# Designing a nanobody against a ketopantoate reductase C-terminal domain-containing protein

The target is a ketopantoate reductase C-terminal domain-containing protein from Actinomycetota.

Target sequence: MTSMIATPPSHAGSPRSLLVARGPSVDDVVTAASDAVAGLSLEDPRWETVGARLTAVVDATRLACGLAGSPIGPDEPVAPTMRLRDLGRLAQIIAGGRTPRDLTVPRAIEELLWSLQVAAA

Starting nanobody, numbered sequentially: QVQLVESGGGSVQAGGSLRLSCAASGQTSSINIIGWFRQAPGKEREGVAALRISDGSAYYADSVKGRFTVSLDNAKNTVYLQMNSLKPEDTALYYCAADVKSGFFSINPSRYNYWGQGTQVTVSA

The two are predicted to dock like this:
Amino acid sequence: MTSMIATPPSHAGSPRSLLVARGPSVDDVVTAASDAVAGLSLEDPRWETVGARLTAVVDATRLACGLAGSPIGPDEPVAPTMRLRDLGRLAQIIAGGRTPRDLTVPRAIEELLWSLQVAAA
Amino acid sequence: QVQLVESGGGSVQAGGSLRLSCAASGQTSSINIIGWFRQAPGKEREGVAALRISDGSAYYADSVKGRFTVSLDNAKNTVYLQMNSLKPEDTALYYCAADVKSGFFSINPSRYNYWGQGTQVTVSA
């Protein structure tokens, strides 16, 4: 009976052989953030919280990719369309190949994604 | 292919406890995340908790945090949802679901590839 826990490959002595719990890929982050907010109308009162959390995800992900962070502050009084455009710009950078889609980002970003998802649920 | 079977549902009075089981079979080594979801009549299916198989880390919806705990029995390929201090609002059909693709935590049902049939939990006032 094969266990559901995958034993990390031990191996070759390479520095990557002990990573058991990797964070999401950049593509996963963009997809999850987009999915989380897709059902919110622009007038939804949840944007009061969702906006800051979306920007936190975008900012952290950009920095993990070696890009300049989000130009929008999380507390800036901007319309939801500006927050969505910020996410869209990151998606375009990834689609353009400047950042590999499969680049793994730090696990701290999972916490930001979870927080965003809860606020938008 | 992955098959999931929930069990352990039932009726309990408010303040009581239940433990749900999600038994996995098939290609279980492909499972990254087990999520727990619930759906009350006339409501949307909502995420309750998620557990990463590889390291046991977990996240919870705000409505259940502190009352519900997920855990893994690796020898039995079974994930548990321990539900304490149950409230009538917890009444729902509970599902477990498996992510075999992304490996990141999601509260969104559409991100999960395989689903169980559900087990009913009813909490009386």
């Amino acid at each position: 009976m094969t266990s559901m826990i995958a034993t990390p490959p031990s191996h070759a002595g390479s520095p990557r052989s002990l990573l058991v719990a990797r964070g999401p890929s950049v593509d996963d982050v963009v997809t999850a953030a987009s999915d989380a907010v897709a059902g919110l109308s622009l007038e939804d009162p949840r944007w009061e919280t969702v906006g800051a959390r979306l920007t936190a995800v975008v900012d952290a992900t950009r920095l993990a990719c070696g890009l300049a962070g989000s130009p929008i502050g999380p507390d800036e009084p901007v319309a939801p369309t500006m927050r969505l455009r910020d996410l869209g710009r990151l998606a375009q950078i990834i689609a353009g190949g400047r950042t590999p889609r499969d680049l793994t980002v730090p696990r701290a970003i999972e916490e930001l994604l979870w927080s965003l998802q809860v606020a938008a649920a | 292919q992955v098959q999931l079977v929930e069990s352990g549902g039932g009726s309990v009075q408010a303040g009581g406890s239940l433990r749900l089981s999600c038994a996995a079979s098939g290609q279980t080594s492909s499972i990254n995340i087990i999520g727990w979801f619930r759906q009350a009549p006339g409501k949307e299916r909502e995420g309750v908790a998620a557990l990463r198989i590889s390291d046991g880390s977990a996240y919870y919806a705000d409505s259940v945090k502190g009352r519900f705990t997920v855990s893994l029995d690796n020898a039995k390929n079974t994930v548990y949802l321990q539900m304490n201090s149950l409230k009538p609002e917890d009444t729902a059909l509970y599902y477990c679901a498996a992510d075999v693709k992304s490996g990141f935590f999601s509260i969104n049902p559409s991100r999960y590839n395989y689903w169980g049939q559900g087990t009913q939990v009813t909490v009386s006032a």

All structures and binding outcomes here are computed predictions, not measurements.

## CDR2 and CDR3

What happens with S57V in the binder's CDR2, where Ser57 hydrogen-bonds to target Arg107?

Result: The modelled interface improves, and this candidate becomes the current lead. Val57 only grazes Arg107, so the contacts do not explain the gain.

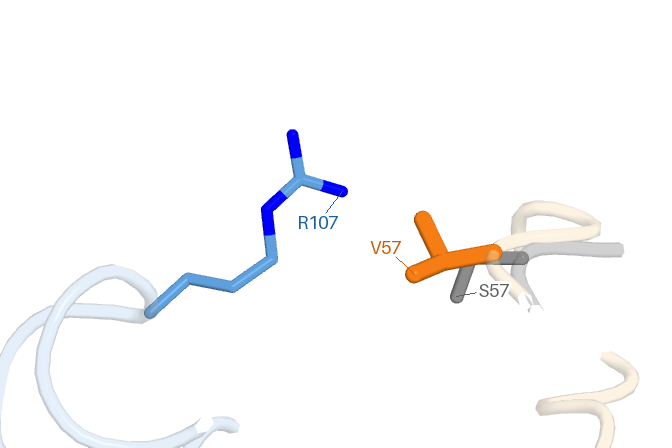
S57V beside target Arg107, with the old side chain gray, the new one orange and the target blue. The close-ups each come from a single predicted structure, whose polar contacts are dashed; the description keeps to bonds found in a majority of the models.

How does I53T+S106Y fare, given that CDR2's Ile53 rests on target Met4 and Ile5, and CDR3's Ser106 hydrogen-bonds to target Gln117?

Result: The pair is predicted to strengthen binding and is kept. Thr53 retains only Met4, while Tyr106 lies against target Ala32. The ring may cover more helix surface, but neither mutation can be credited alone.

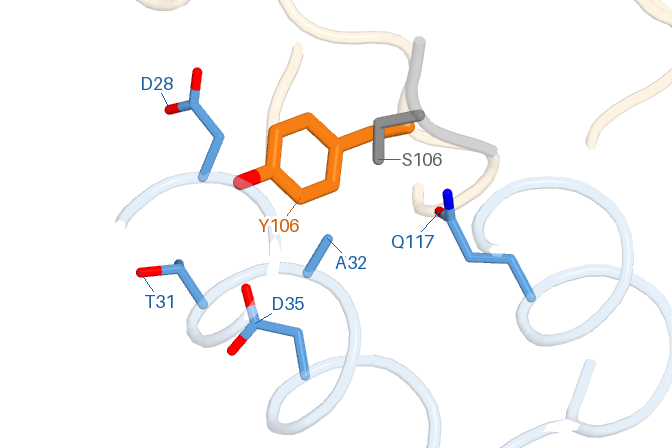
S106Y with target Ala32, Asp35 and Gln117.

What does G103L do in CDR3, where Gly103 has no lasting target contact?

Result: It underperforms in silico and is dropped. Leu103 reaches target Gly23, but that may not repay the loss of glycine's flexibility.

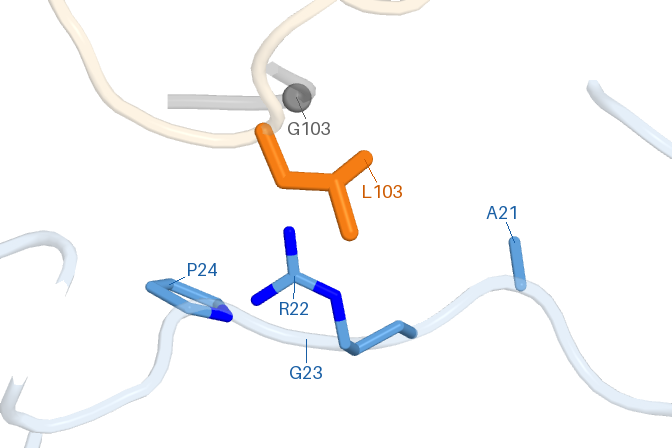
G103L near target Gly23 and Pro24.

What about S54V+G103L, which replaces the same glycine and CDR2's Ser54, a residue that brushes target Ile5 and Ala6?

Result: The pair is predicted to be deleterious, so the current lead stands. Both new side chains meet target Arg16 and Val20, but binder Phe104 loses target Asp28, Ala32 and Leu113. One patch seems to be gained at another's expense.

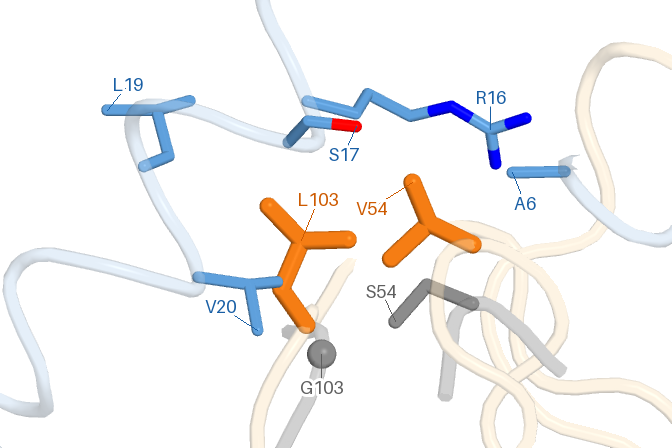
S54V+G103L with target Arg16, Ser17, Leu19 and Val20.

## Around the target's C-terminal helix

CDR2's Tyr59 lies against target Glu110, Glu111 and Trp114 and hydrogen-bonds to Glu110. What follows from Y59I?

Result: The modelled interface deteriorates sharply, and the mutation is discarded. The binder shifts, and Ile59 keeps only Trp114. Isoleucine probably lacks the reach, as well as the hydroxyl, to engage the glutamates.

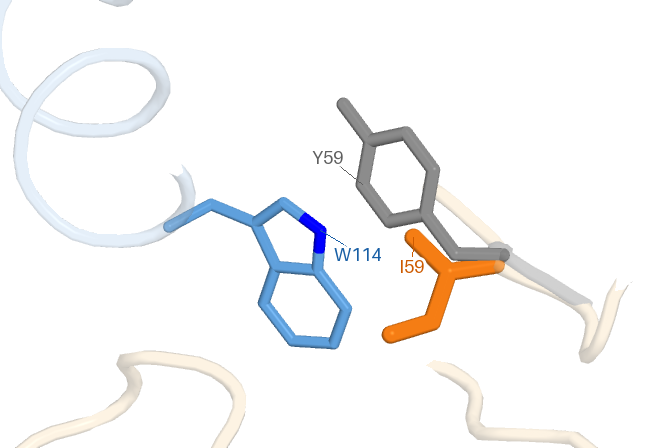
Y59I at target Trp114, with the old binder overlaid on the new pose.

Binder Val57 grazes target Glu110, and binder Arg111 forms a salt bridge with target Asp35. CDR3's Ile107 nestles against target Trp114, Gln117 and Val118, its backbone hydrogen-bonded to Gln117. How does V57N+I107G+R111N fare?

Result: It is predicted to weaken binding greatly and is dropped. The binder cannot be placed reliably. Removing both a hydrophobic side chain and a charge pair is a plausible cause, though the effects cannot be separated.

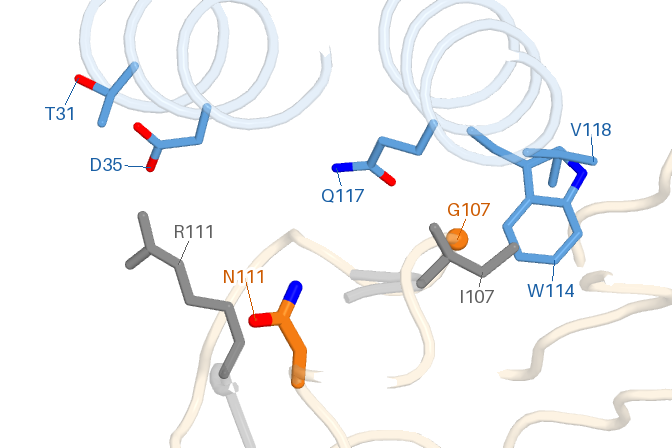
I107G+R111N with target Asp35, Trp114, Gln117 and Val118.

What does F104W do, where CDR3's Phe104 touches target Pro24, Asp28, Ala32 and Leu113?

Result: It is predicted to destabilize the complex and is not kept. Trp104 trades Asp28 for target Glu110. The larger ring may fit less well in this setting.

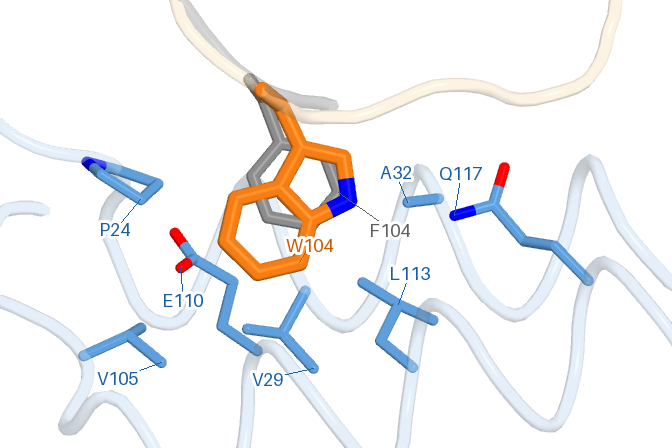
F104W among target Pro24, Ala32, Glu110 and Leu113.

What comes of V57A, given that binder Val57 only skims target Glu110?

Result: The candidate underperforms in silico, so valine stays. Ala57 makes no stable contact, and binder Ala50 loses target Trp114. Valine's advantage over serine and alanine may be indirect, since β-branched residues favor extended backbones.

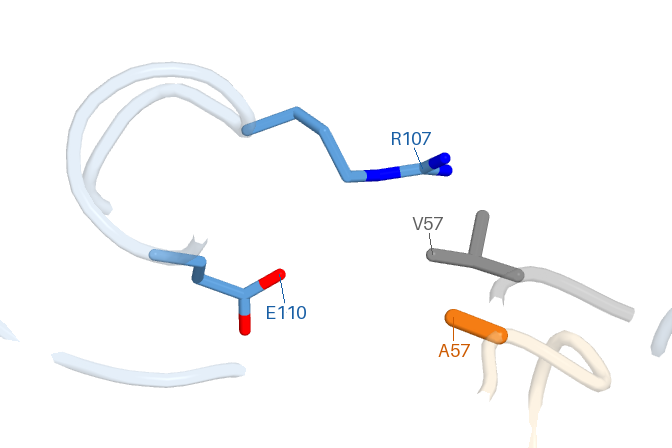
V57A near target Arg107 and Glu110.

How does I107P fare, replacing the isoleucine that rests on target Trp114, Gln117 and Val118?

Result: It is predicted to be strongly deleterious and is rejected. No dependable binding geometry emerges. Proline restricts the backbone and has no amide hydrogen, which probably disrupts the bond to Gln117.

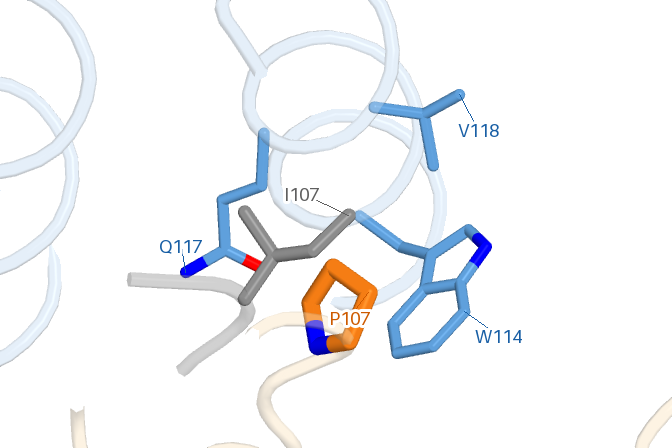
I107P with target Trp114, Gln117 and Val118.

## The target's Arg16 to Ala32 stretch

Binder Ser54 brushes target Ile5 and Ala6, binder Gly103 has no steady partner, and binder Phe104 touches target Pro24, Asp28, Ala32 and Leu113. What does S54V+G103L+F104W do?

Result: It is predicted to stabilize the complex and becomes the current lead. Val54 covers target Arg16, Ser17 and Val20, while Leu103 covers target Arg16, Leu19 and Val20. Binder Ile31 and Asn32 gain hydrogen bonds to Arg16. Trp104 lies against target Val20, Gly23, Pro24, Asp28 and Glu110 and hydrogen-bonds to Asp28.

Both S54V+G103L and F104W underperform separately, so the benefit depends on combining them. The pair probably repositions the loop so that tryptophan's ring NH, which phenylalanine lacks, can reach Asp28.

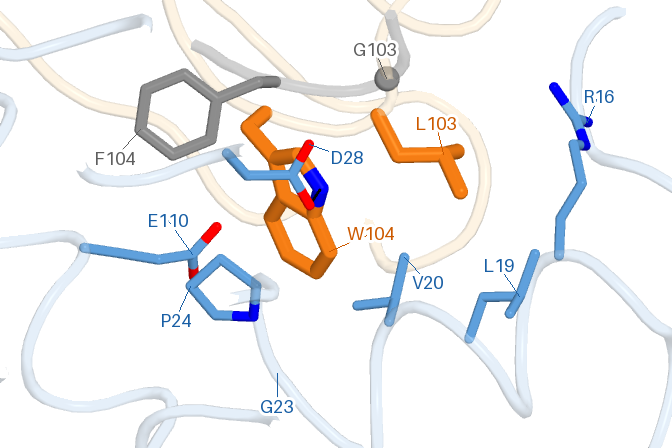
G103L+F104W with target Arg16, Val20, Pro24 and Asp28.

## CDR3 at target Trp114, Gln117 and Asp35

What happens with F105M, where binder Phe105 leans on target Trp114 and its backbone hydrogen-bonds to target Gln117?

Result: The modelled interface deteriorates markedly, and phenylalanine stays. Met105 keeps both contacts, so they do not explain the drop. A rigid ring may suit Trp114 better than a flexible chain.

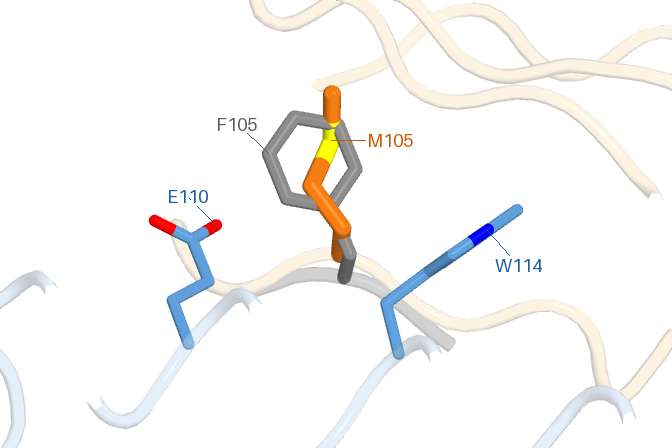
F105M beside target Glu110 and Trp114.

What does I107H do to the contact with target Trp114, Gln117 and Val118?

Result: It is predicted to weaken binding substantially and is dropped. His107 leaves those residues to touch target Ala36 and hydrogen-bond to its backbone, while binder Trp104 loses target Val20. A polar ring seems ill suited to isoleucine's largely hydrophobic site.

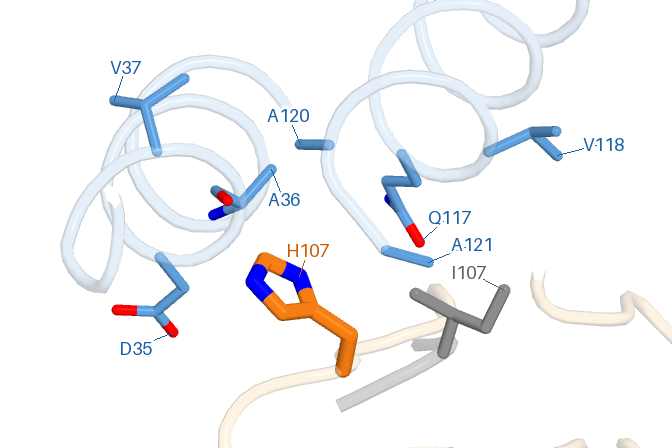
I107H with target Ala36, Gln117 and Val118.

And I107W, which puts a large aromatic residue at that same site?

Result: It underperforms heavily in silico, so isoleucine stays. Trp107 touches target Trp114, Gln117 and Ala121 but loses Val118 and the backbone hydrogen bond. Shape appears to matter as well as hydrophobicity.

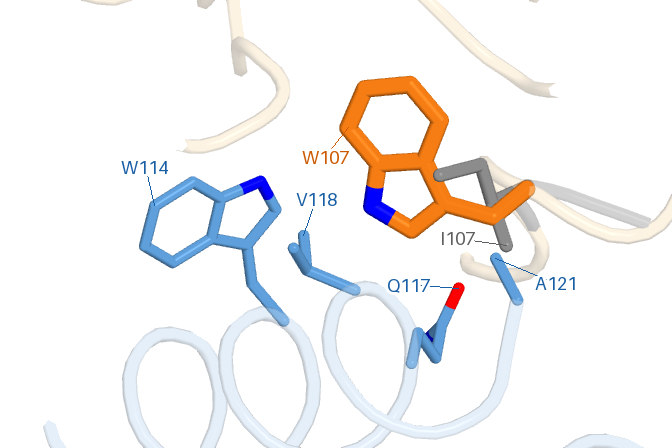
I107W with target Trp114, Gln117, Val118 and Ala121.

CDR1's Ser29 lightly contacts target Thr2, Ser3 and Arg16, and binder Phe105 engages target Trp114 and Gln117. How does S29G+F105M fare?

Result: The pair is predicted to be highly deleterious and is discarded. Gly29 grazes only Arg16, and Met105 keeps its predecessor's partners. F105M does similar harm alone, making it the likely cause.

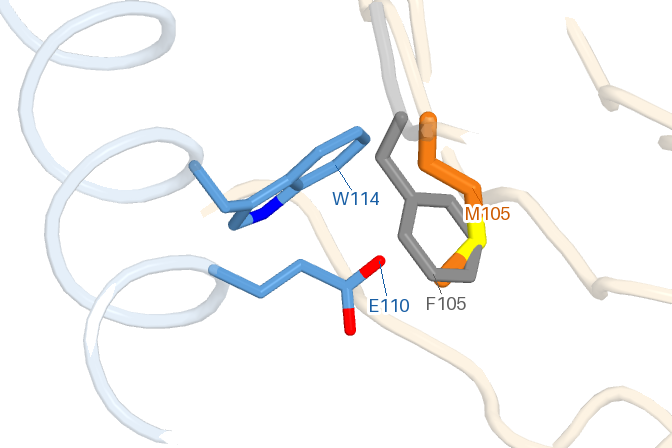
F105M in S29G+F105M, near target Glu110 and Trp114.

What about I34M+F105M+I107P? CDR1's Ile34 has no regular target contact, while binder Phe105 and Ile107 both engage target Trp114 and Gln117.

Result: The candidate is predicted to destabilize the complex severely and is dropped. Its placement is uncertain. F105M and I107P are each damaging alone, so the effect of I34M remains unknown.

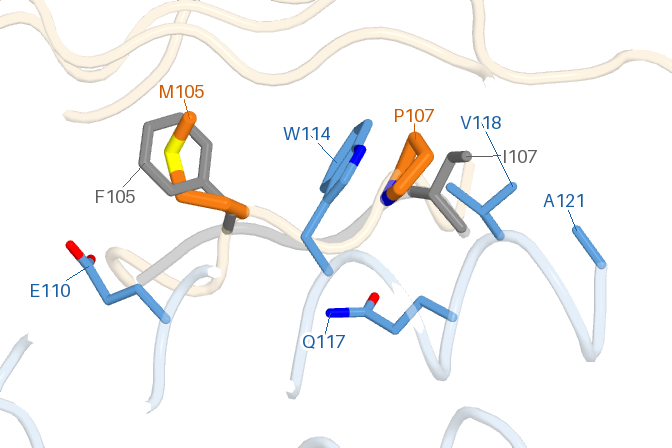
F105M+I107P overlaid on the earlier design's pose, with target Trp114, Gln117 and Val118.

What follows from Y106S+I107P, where binder Tyr106 lies on target Ala32 and Asp35, and binder Ile107 on target Trp114, Gln117 and Val118?

Result: The modelled interface deteriorates greatly, and the current lead stands. Ser106 merely skims Trp114 and Gln117. Pro107 keeps the packing but lacks the backbone hydrogen bond, and binder Arg111 loses its salt bridge to Asp35. Filling the site is apparently not enough.

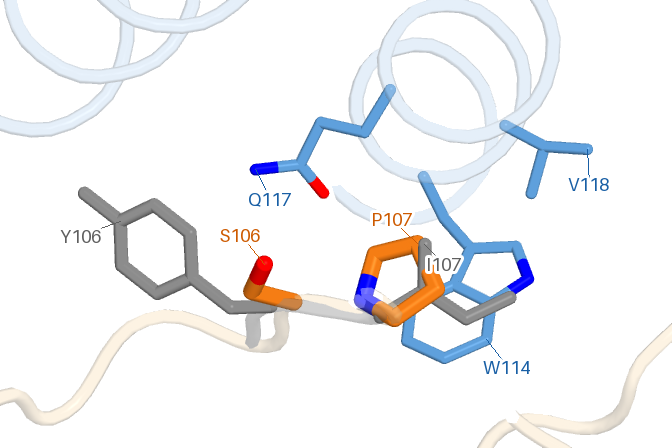
Y106S+I107P at target Trp114, Gln117 and Val118, with the old binder overlaid on the new pose.

How does Y106V+I107V+N108L fare, changing those same two residues along with binder Asn108, which hydrogen-bonds to target Asp35?

Result: It underperforms by a wide margin in silico and is rejected. No trustworthy pose is found. Leucine's side chain cannot hydrogen-bond to Asp35, which may contribute, but no single mutation can be blamed.

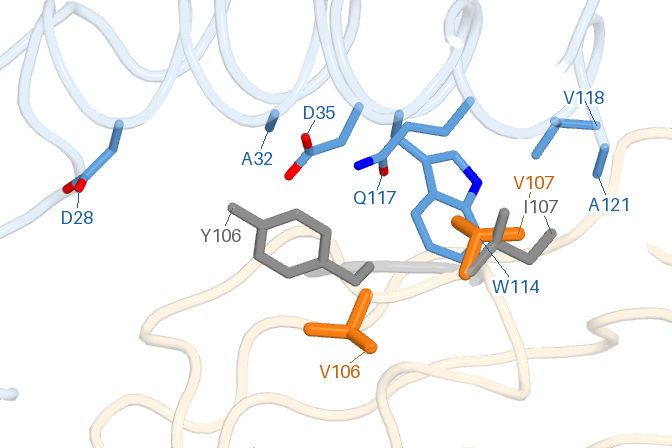
Y106V+I107V with target Ala32, Asp35, Trp114 and Gln117.

## The whole interface

The best design carries I53T+S54V+S57V+G103L+F104W+S106Y and far outperforms the starting nanobody in silico, with a confidently modelled interface.

Final sequence: QVQLVESGGGSVQAGGSLRLSCAASGQTSSINIIGWFRQAPGKEREGVAALRTVDGVAYYADSVKGRFTVSLDNAKNTVYLQMNSLKPEDTALYYCAADVKSLWFYINPSRYNYWGQGTQVTVSA

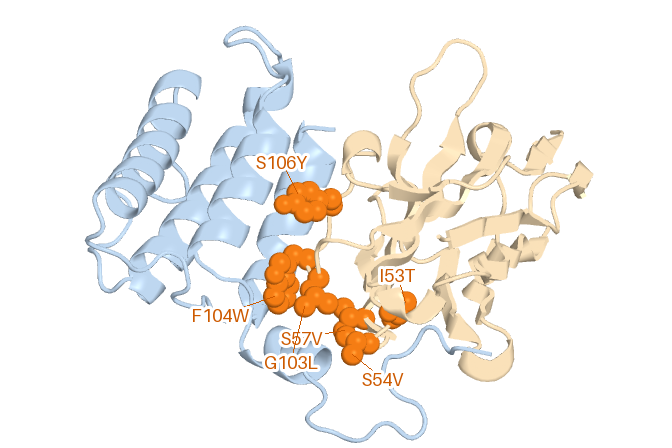
The final complex, with the target pale blue, the binder pale orange and mutated side chains as orange spheres.

On the target's C-terminal helix, the predictions favor aromatic binder residues Tyr59 and Phe105 against Trp114, and a branched aliphatic Ile107 whose backbone bonds to target Gln117. Around target Val20 and Asp28, they favor hydrophobic Val54 and Leu103 together with hydrogen-bonding Trp104, introduced as a set. They also prefer valine to serine or alanine at binder position 57.

Polar contacts complete the modelled interface. Binder Asn108 and Arg111 join Tyr106 at target Asp35, binder Arg52 and Asp55 pair with target Glu110 and Arg107, and framework Asn74 and Asn77 hold the target's N-terminal segment.

The predictions argue against replacing the rings at binder positions 59 and 105 with isoleucine and methionine respectively, and against proline, histidine or tryptophan at 107.